# Fitting a nanobody to an ABM domain-containing protein

The surface this nanobody covers on its target, an ABM domain-containing protein, is made of a helical stretch, a loop and a strand. It offers hydrophobic side chains to lean on, several charges, and exposed backbone groups that can form hydrogen bonds.

Target sequence: MSHSSLAILALIEAKPEKAAAVANLLTNALALANEEEQTLTWYGVQISATSFAIFDTFANEAGRQAHLNGKIAEALLSQADELLIKGPDIMMANILGAKVSSK

Starting nanobody (VHH) sequence: QVQLVESGGGMVQPGGSLRLSCAASGFTFSDYNMSWVRRAPGKGPEWVSYINRKENAKIYADSVKGRFTISRDNAKNTLYLQMNSLKPEDTALYYCARWRSSGGGFLDYWGQGTQVTVSS

Folding the sequences together gives this model.
């Protein structure tokens, strides 16, 4: 069973009038994340009315690069000018600790 | 003054290749995430590719995946786009563009563009 060692954190700031559209984009992105066999965990989160983040994890660099070239990243970046007040900040990360509860 | 100067465009037959360059000055290039954007005749801007400042995240629009490769040389303050297997629908004015650093701003500067024309 693969375990995660790598992550991406993406910070996303919506235009106020587009916050619902960004929330919907992240909600709909779960189905796309589920198609990505090498993406081990994926969280789309809303932090405030207009602030969002995506955090996801991978076992290796190949899986992380496959996600970056996947449909979620394309959907976000192709719509960024319309939806966001600033460019998404996409950060490559190493996981220092992780807990996943059984059941 | 922030400057981005694109070059390397031209006319090419379908299936051909071009390499675009973007010379950056007036800012610390290595601190910035960058993109290529294109504007086809009569159309609005279309995002093409993204590269983060460390060159470890490279992202492409579906229409160019597998054909285009973005890269950067931070020592030379230059952004590149290698374009292979060019198609007529790739005909556009190509701009390199800077994302504001992580604290703000959309694409806040771009150059004059370099024309790519793909025709028989």
């Amino acid at each position: 069973m693969s375990h995660s060692s790598l992550a991406i954190l993406a910070l996303i700031e919506a235009k106020p009038e587009k916050a619902a559209a960004v929330a919907n984009l992240l909600t709909n992105a779960l189905a796309l994340a589920n198609e990505e066999e090498q993406t081990l965990t994926w969280y789309g989160v809303q932090i405030s009315a207009t602030s969002f983040a995506i955090f996801d994890t991978f076992a290796n660099e190949a899986g992380r690069q496959a996600h970056l070239n996947g449909k979620i990243a394309e959907a976000l970046l192709s719509q960024a000018d319309e939806l966001l007040i600033k460019g998404p900040d996409i950060m490559m990360a190493n996981i220092l600790g992780a807990k996943v509860s059984s059941k | 003054q922030v400057q981005l100067v694109e070059s390397g465009g031209g006319m090419v037959q379908p299936g051909g290749s071009l390499r675009l360059s973007c010379a950056a000055s007036g800012f610390t290039f290595s601190d910035y995430n960058m993109s290529w954007v294109r504007r086809a005749p009569g159309k609005g801007p279309e995002w093409v590719s993204y590269i983060n400042r460390k060159e470890n995240a490279k992202i492409y629009a579906d229409s160019v995946k597998g054909r285009f490769t973005i890269s950067r040389d931070n020592a030379k303050n230059t952004l590149y786009l290698q374009m292979n297997s060019l198609k007529p629908e790739d005909t556009a004015l190509y701009y390199c563009a800077r994302w504001r650093s992580s604290g703000g701003g959309f694409l806040d500067y771009w150059g004059q563009g370099t024309q790519v024309t793909v025709s028989s």

Every structure and every change in binding described here is a computational prediction, unconfirmed by measurement. Residues are numbered sequentially along each chain, not by an antibody scheme.

At the start, binder W47, Y50, I59 and W99 gather around target L77, while binder R53 forms a salt bridge with target D89. Each trial mutates the best design so far, called the parent, and is compared with it.

## 1. A57S

Q: Which way does A57S move binding to the target?

A: Predicted binding falls sharply. In the parent, A57 in the binder's CDR2 loop rests against M92 on the target strand. With serine there, the binder cannot be placed reliably on the target. The added hydroxyl may be costly to bury beside a hydrophobic methionine without a hydrogen-bond partner. Alanine stays.

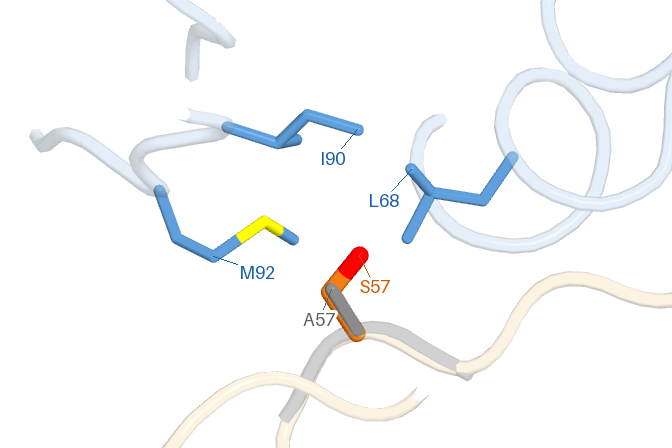
A57S laid onto the parent's pose near target L68, I90 and M92, with the old side chain gray, the new one orange and target residues blue. Each close-up shows one of several predicted models, with close polar atoms joined by dashes; the discussion ignores those that don't recur across predictions.

## 2. F106G

Q: Would F106G leave binding unaffected?

A: No, binding is predicted to rise. The CDR3 phenylalanine lies against target D81, whereas the glycine makes a backbone-to-backbone hydrogen bond with target L84. Binder L107 now touches D81 and hydrogen-bonds to it through its own backbone, and binder N33 gains a bond to the backbone of target P88.

Replacing a bulky ring with flexible glycine probably lets CDR3 settle against the target loop. This variant becomes the parent.

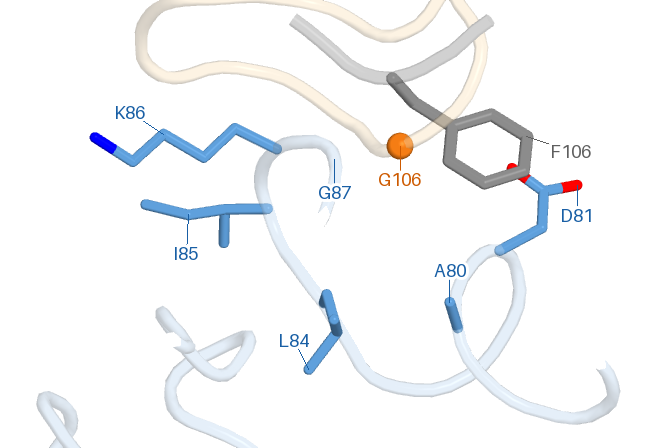
F106G beside target A80, D81 and L84 through G87.

## 3. S101N

Q: True or false: the S101N variant and the parent bind about equally?

A: False; the variant is predicted to bind worse. S101 in CDR3 only grazes target K86, and asparagine finds no lasting contact. Further along the loop, the backbone bond between binder G106 and target L84 disappears, which suggests that the mutation disturbs the shape of CDR3. The parent keeps serine.

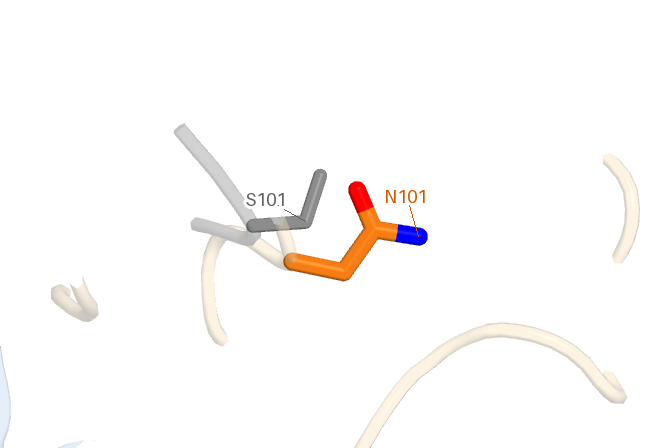
S101N, with the parent laid onto the variant's pose and no target residue close enough to draw.

## 4. S101E

Q: Is binding diminished in the S101E variant?

A: No, computed binding is about the same. Glutamate, like serine, only brushes target K86. Opposite charges could attract here, but no salt bridge appears, which may be why the mutation brings no clear gain. The parent is unchanged.

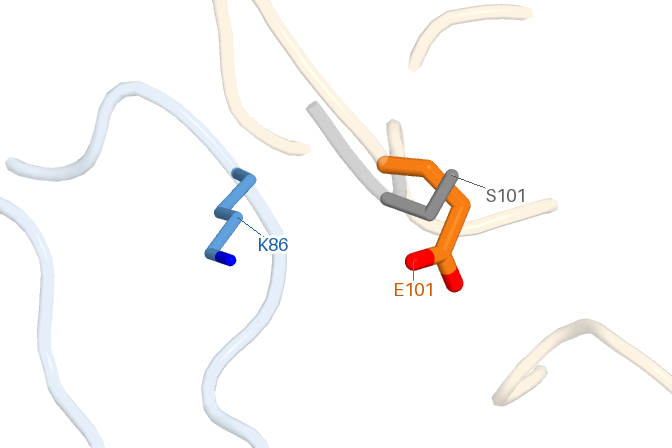
S101E beside target K86.

## 5. S101K

Q: Is S101K harmful or helpful to the complex?

A: Very harmful, according to the prediction. Lysine has the same glancing contact with target K86 as serine, so the contacts do not explain the drop. Repulsion between the two lysines would fit glutamate being tolerated, though charge cannot account for the asparagine result. Serine stays.

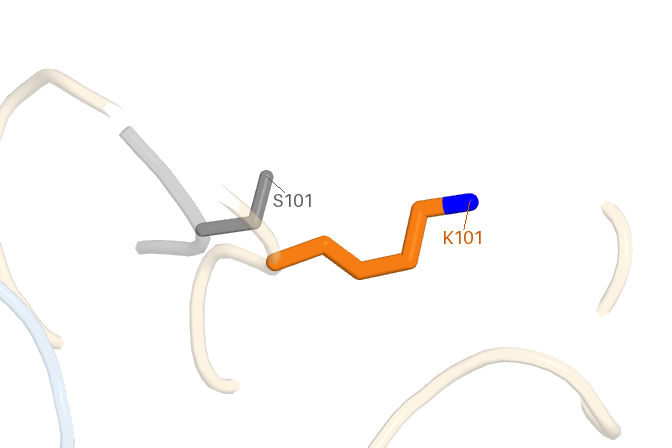
S101K, with no target residue near enough to draw.

## 6. R53K and R100D

Q: Following R53K and R100D, how does the binder compare with the parent?

A: It is predicted to bind far worse. In the parent, R53 in CDR2 pairs with target D89, while R100 in CDR3 lies against target K86 and shares a backbone hydrogen bond with target G87. The variant has no dependable docking position.

Lysine keeps the positive charge but may miss arginine's reach, and aspartate may unsettle the backbone pairing. Either mutation could be responsible, and neither is kept.

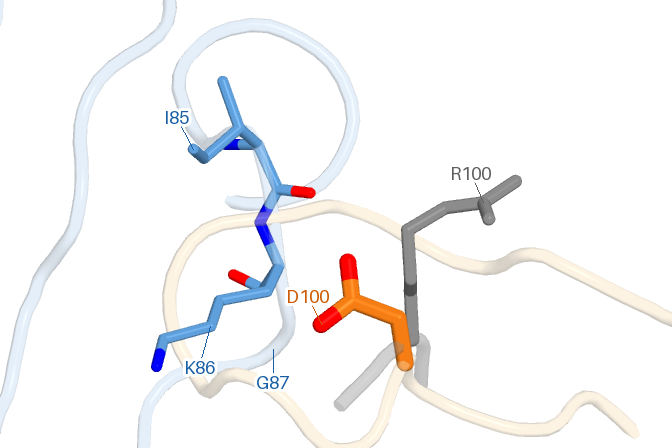
R100D laid onto the parent's pose beside target I85, K86 and G87.

## 7. G104I and G105S

Q: In which direction do G104I and G105S shift binding?

A: Downward: modelled binding deteriorates. CDR3 position 104 skims target I85 both before and after. G105, however, has a backbone hydrogen bond with I85, which serine exchanges for faint contacts with target K15, D81, L84, I85 and K86.

Elsewhere, binder Y60 gains a backbone bond to target N69, but binder N33 loses its bond to target P88 and binder I59 leaves target A73. The loop may need a backbone shape that glycine adopts easily, though the two mutations cannot be judged separately. Both glycines remain.

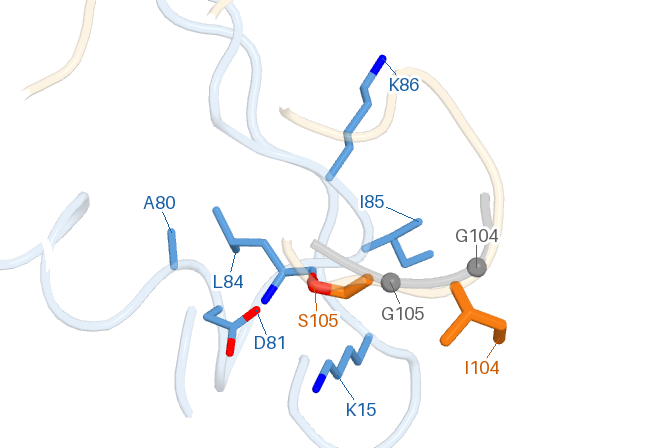
G104I and G105S with target K15, A80, D81, L84, I85 and K86.

## 8. I59Y and G105L

Q: Is it true that I59Y and G105L would leave binding as it is?

A: No, it is expected to drop steeply. The parent's I59, in CDR2, nestles among the helical target residues L68, A73 and L77, and its G105 bonds to the backbone of target I85. No convincing complex emerges for the variant. Tyrosine may be too large for that hydrophobic patch, leucine may distort CDR3, or both. The parent stands.

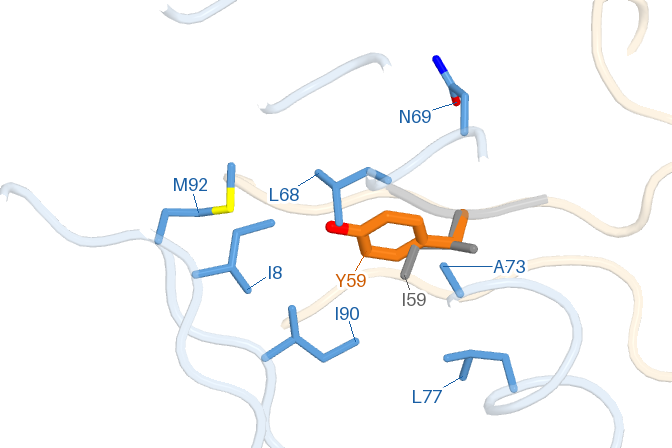
I59Y laid onto the parent's pose, with target residues including L68, N69, A73 and L77.

## 9. S101E and S102E

Q: The variant with S101E and S102E binds about as well as the parent: true or false?

A: False; its predicted binding is much poorer. Both CDR3 serines sit at the fringe of target K86, and with two glutamates the binder's placement becomes uncertain. Since S101E alone is roughly neutral, the trouble seems to lie in S102E or the combination. Adjacent negative charges might repel each other and reshape the loop. Both serines are retained.

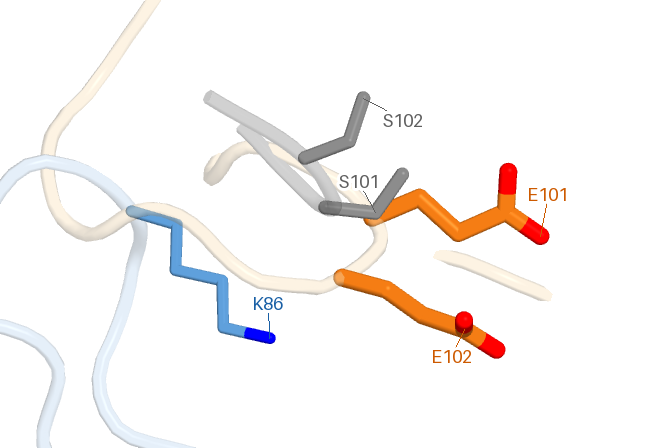
S101E and S102E laid onto the parent's pose near target K86.

## 10. Y50M and G105I

Q: Do Y50M and G105I diminish binding?

A: Yes, computed binding is greatly diminished. Y50 in CDR2 does two jobs in the parent, packing against target L77 and I90 and hydrogen-bonding to the backbone of target P88. Methionine has neither ring nor hydroxyl, and branched isoleucine could hinder the backbone bond from position 105 to target I85. The variant yields no trustworthy pose, and the blame cannot be divided. Neither mutation carries forward.

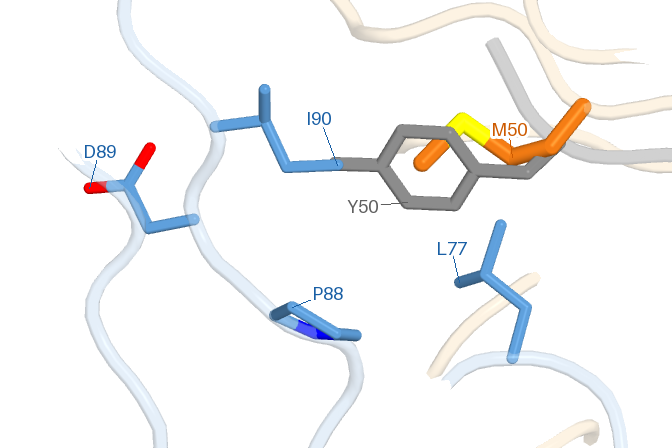
Y50M beside target L77, P88, D89 and I90.

## 11. N33Q and R100A

Q: Do N33Q and R100A help or harm the complex?

A: They are predicted to help a great deal. Glutamine in CDR1 keeps asparagine's hydrogen bond to the backbone of target P88. Alanine in CDR3 keeps arginine's contact with target K86 and its backbone bond with target G87.

These unchanged contacts leave the gain unexplained. The longer glutamine may reach its partner more comfortably, and losing arginine may relieve repulsion from K86, but neither effect is isolated. Both mutations enter the new parent.

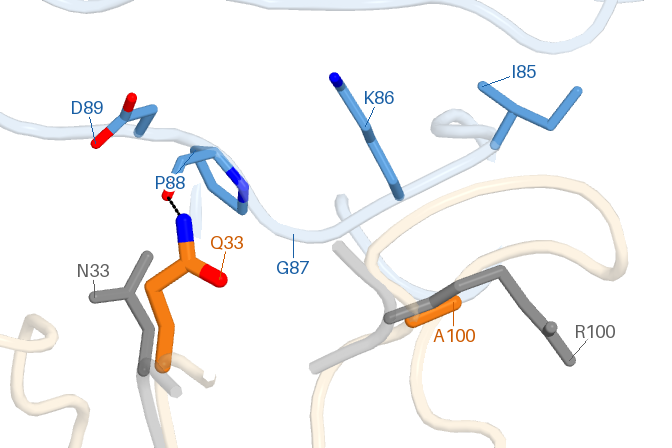
N33Q and R100A along target I85 through D89.

## 12. K58M and A100S

Q: After K58M and A100S, how does binding compare with the parent's?

A: The variant is predicted to bind better. CDR2 position 58 has no persistent target contact as either lysine or methionine. Serine at 100 preserves the packing against target K86 and the backbone bond with target G87.

Again, the contacts offer no explanation. Removing a positive charge or adding a small polar group to CDR3 might help indirectly. The pair is carried forward together.

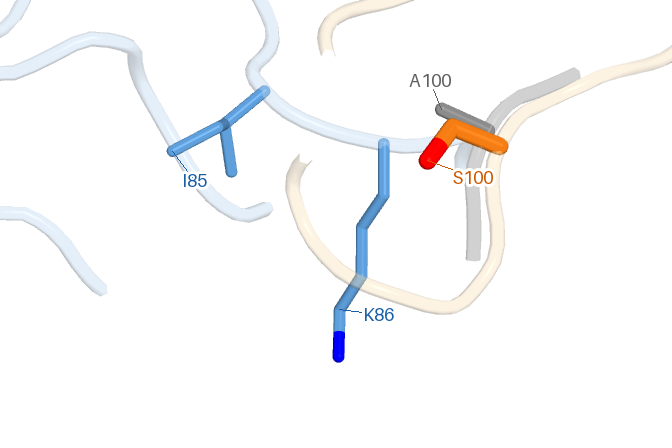
A100S beside target I85 and K86.

## 13. Q33M and W99L

Q: Does binding go up or down with Q33M and W99L?

A: Far down, in the prediction. The parent's W99, in CDR3, spreads across target A80, D81, G87 and P88, and its Q33 bonds to the P88 backbone. The variant has no well-defined bound position. Leucine covers less surface than tryptophan, and methionine's side chain cannot donate glutamine's hydrogen bond, so either loss could matter. The parent is retained.

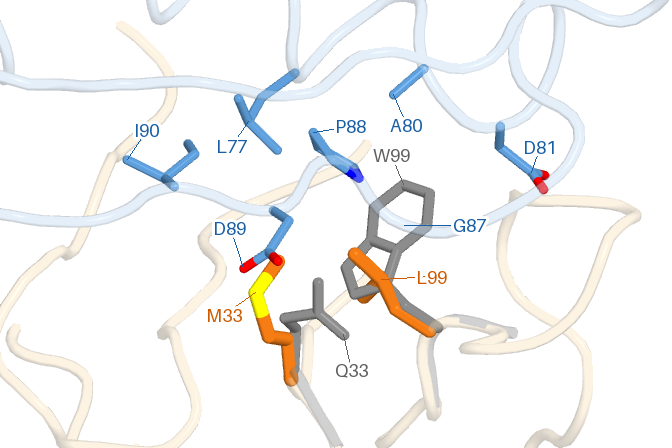
Q33M and W99L laid onto the parent's pose, with target residues including A80, D81, G87 and P88.

## 14. N52W and G105Y

Q: Would binding be unaffected by N52W and G105Y?

A: No, modelled binding drops heavily. In the parent, N52 in CDR2 and G105 in CDR3 hydrogen-bond to the target backbone at I90 and I85, respectively. The variant docks differently, with W52 against target E74 and L77, and Y105 against target A66. One or both rings probably fail to fit the original arrangement, and the new packing does not appear to compensate. Neither is kept.

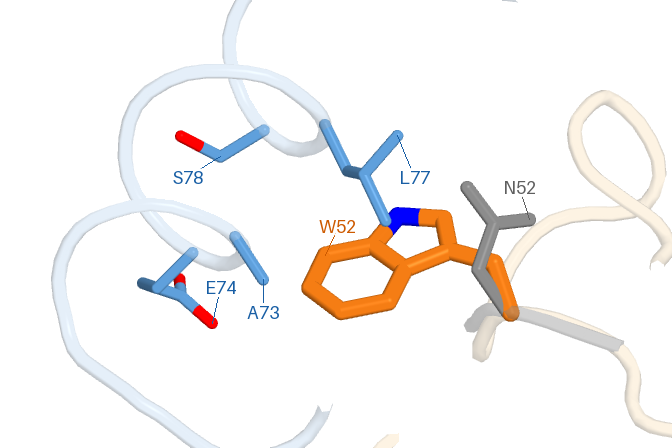
N52W near target A73, E74, L77 and S78, with the parent laid onto the variant's pose.

## 15. Y50W

Q: True or false: the Y50W variant roughly matches the parent in binding?

A: False; it is expected to bind worse. Tryptophan at this CDR2 position still meets target L77 and I90, but loses tyrosine's packing and hydrogen bond at target P88. Binder N52 also loses its bond to I90, and binder D62 and W99 stop packing against target E74 and P88, respectively.

Being aromatic seems insufficient here: the larger ring lacks the hydroxyl and may nudge its neighbours out of place. Tyrosine stays.

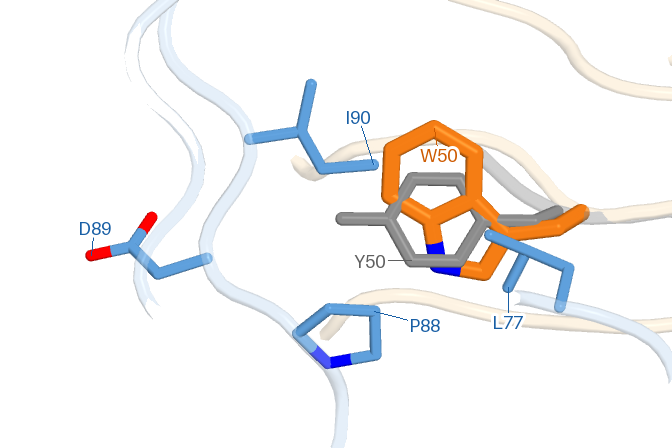
Y50W beside target L77, P88, D89 and I90.

## 16. L107A

Q: Is binding reduced in the L107A variant?

A: Yes, predicted binding is much reduced. This CDR3 position keeps its backbone hydrogen bond to target D81, but alanine no longer packs against that residue. The bond alone is apparently not enough, and leucine's bulk may also brace the loop. The parent keeps leucine.

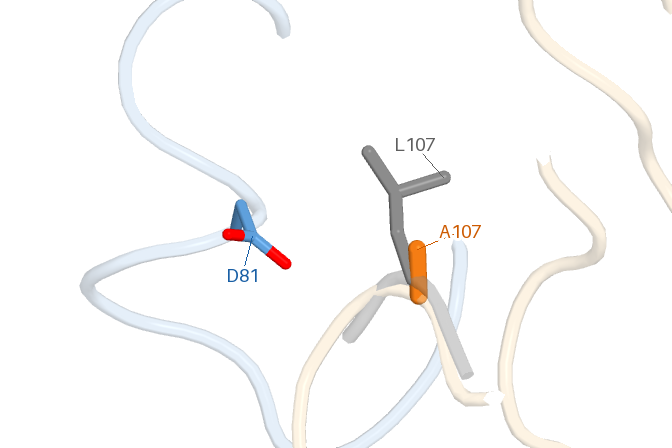
L107A beside target D81.

## The resulting design

The best design overall comes from trial 12. It carries N33Q, K58M, R100S and F106G relative to the start, and is predicted to bind far better, with a confidently modelled interface.

Final sequence: QVQLVESGGGMVQPGGSLRLSCAASGFTFSDYQMSWVRRAPGKGPEWVSYINRKENAMIYADSVKGRFTISRDNAKNTLYLQMNSLKPEDTALYYCARWSSSGGGGLDYWGQGTQVTVSS

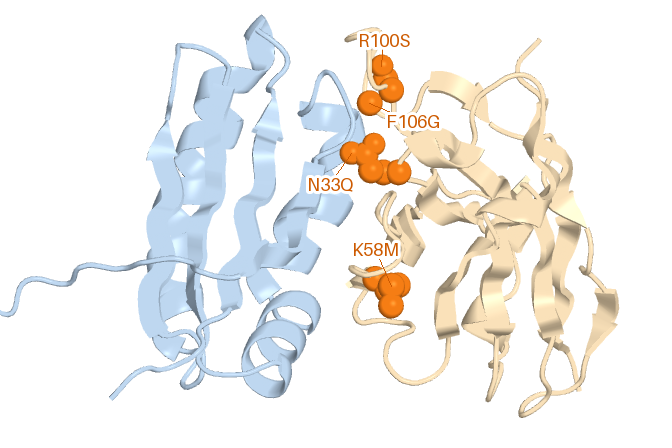
The whole final complex, with the target pale blue, the binder pale orange and side chains that differ from the start as orange spheres.

## What this target wants from a binder

Along the target's loop and strand, the predictions favor hydrogen bonds to exposed backbone. Binder S100, G105 and G106 pair with target G87, I85 and L84, respectively, and small residues seem to suit these positions. The evidence is clearest for glycine at 106, which is tested alone. Polar groups on binder Q33, Y50 and N52 extend the bonding to target P88 and I90.

Around these bonds, the predictions favor packing side chains of particular sizes: tyrosine over tryptophan at binder position 50, alanine over serine at 57, and leucine over alanine at 107. Binder I59 and W99 add hydrophobic contact, though they are replaced only in paired mutations. Binder W47 and K65 hold the helical stretch but go untested, and the R53 salt bridge is never tested alone.

The changes to avoid, by these predictions, are lysine or asparagine at binder position 101, adjacent glutamates at 101 and 102, and probably larger residues at 105, where every pair tried fares worse. The favored binder lays a compact CDR3 backbone along the target loop and keeps closely fitted hydrophobic side chains beside it.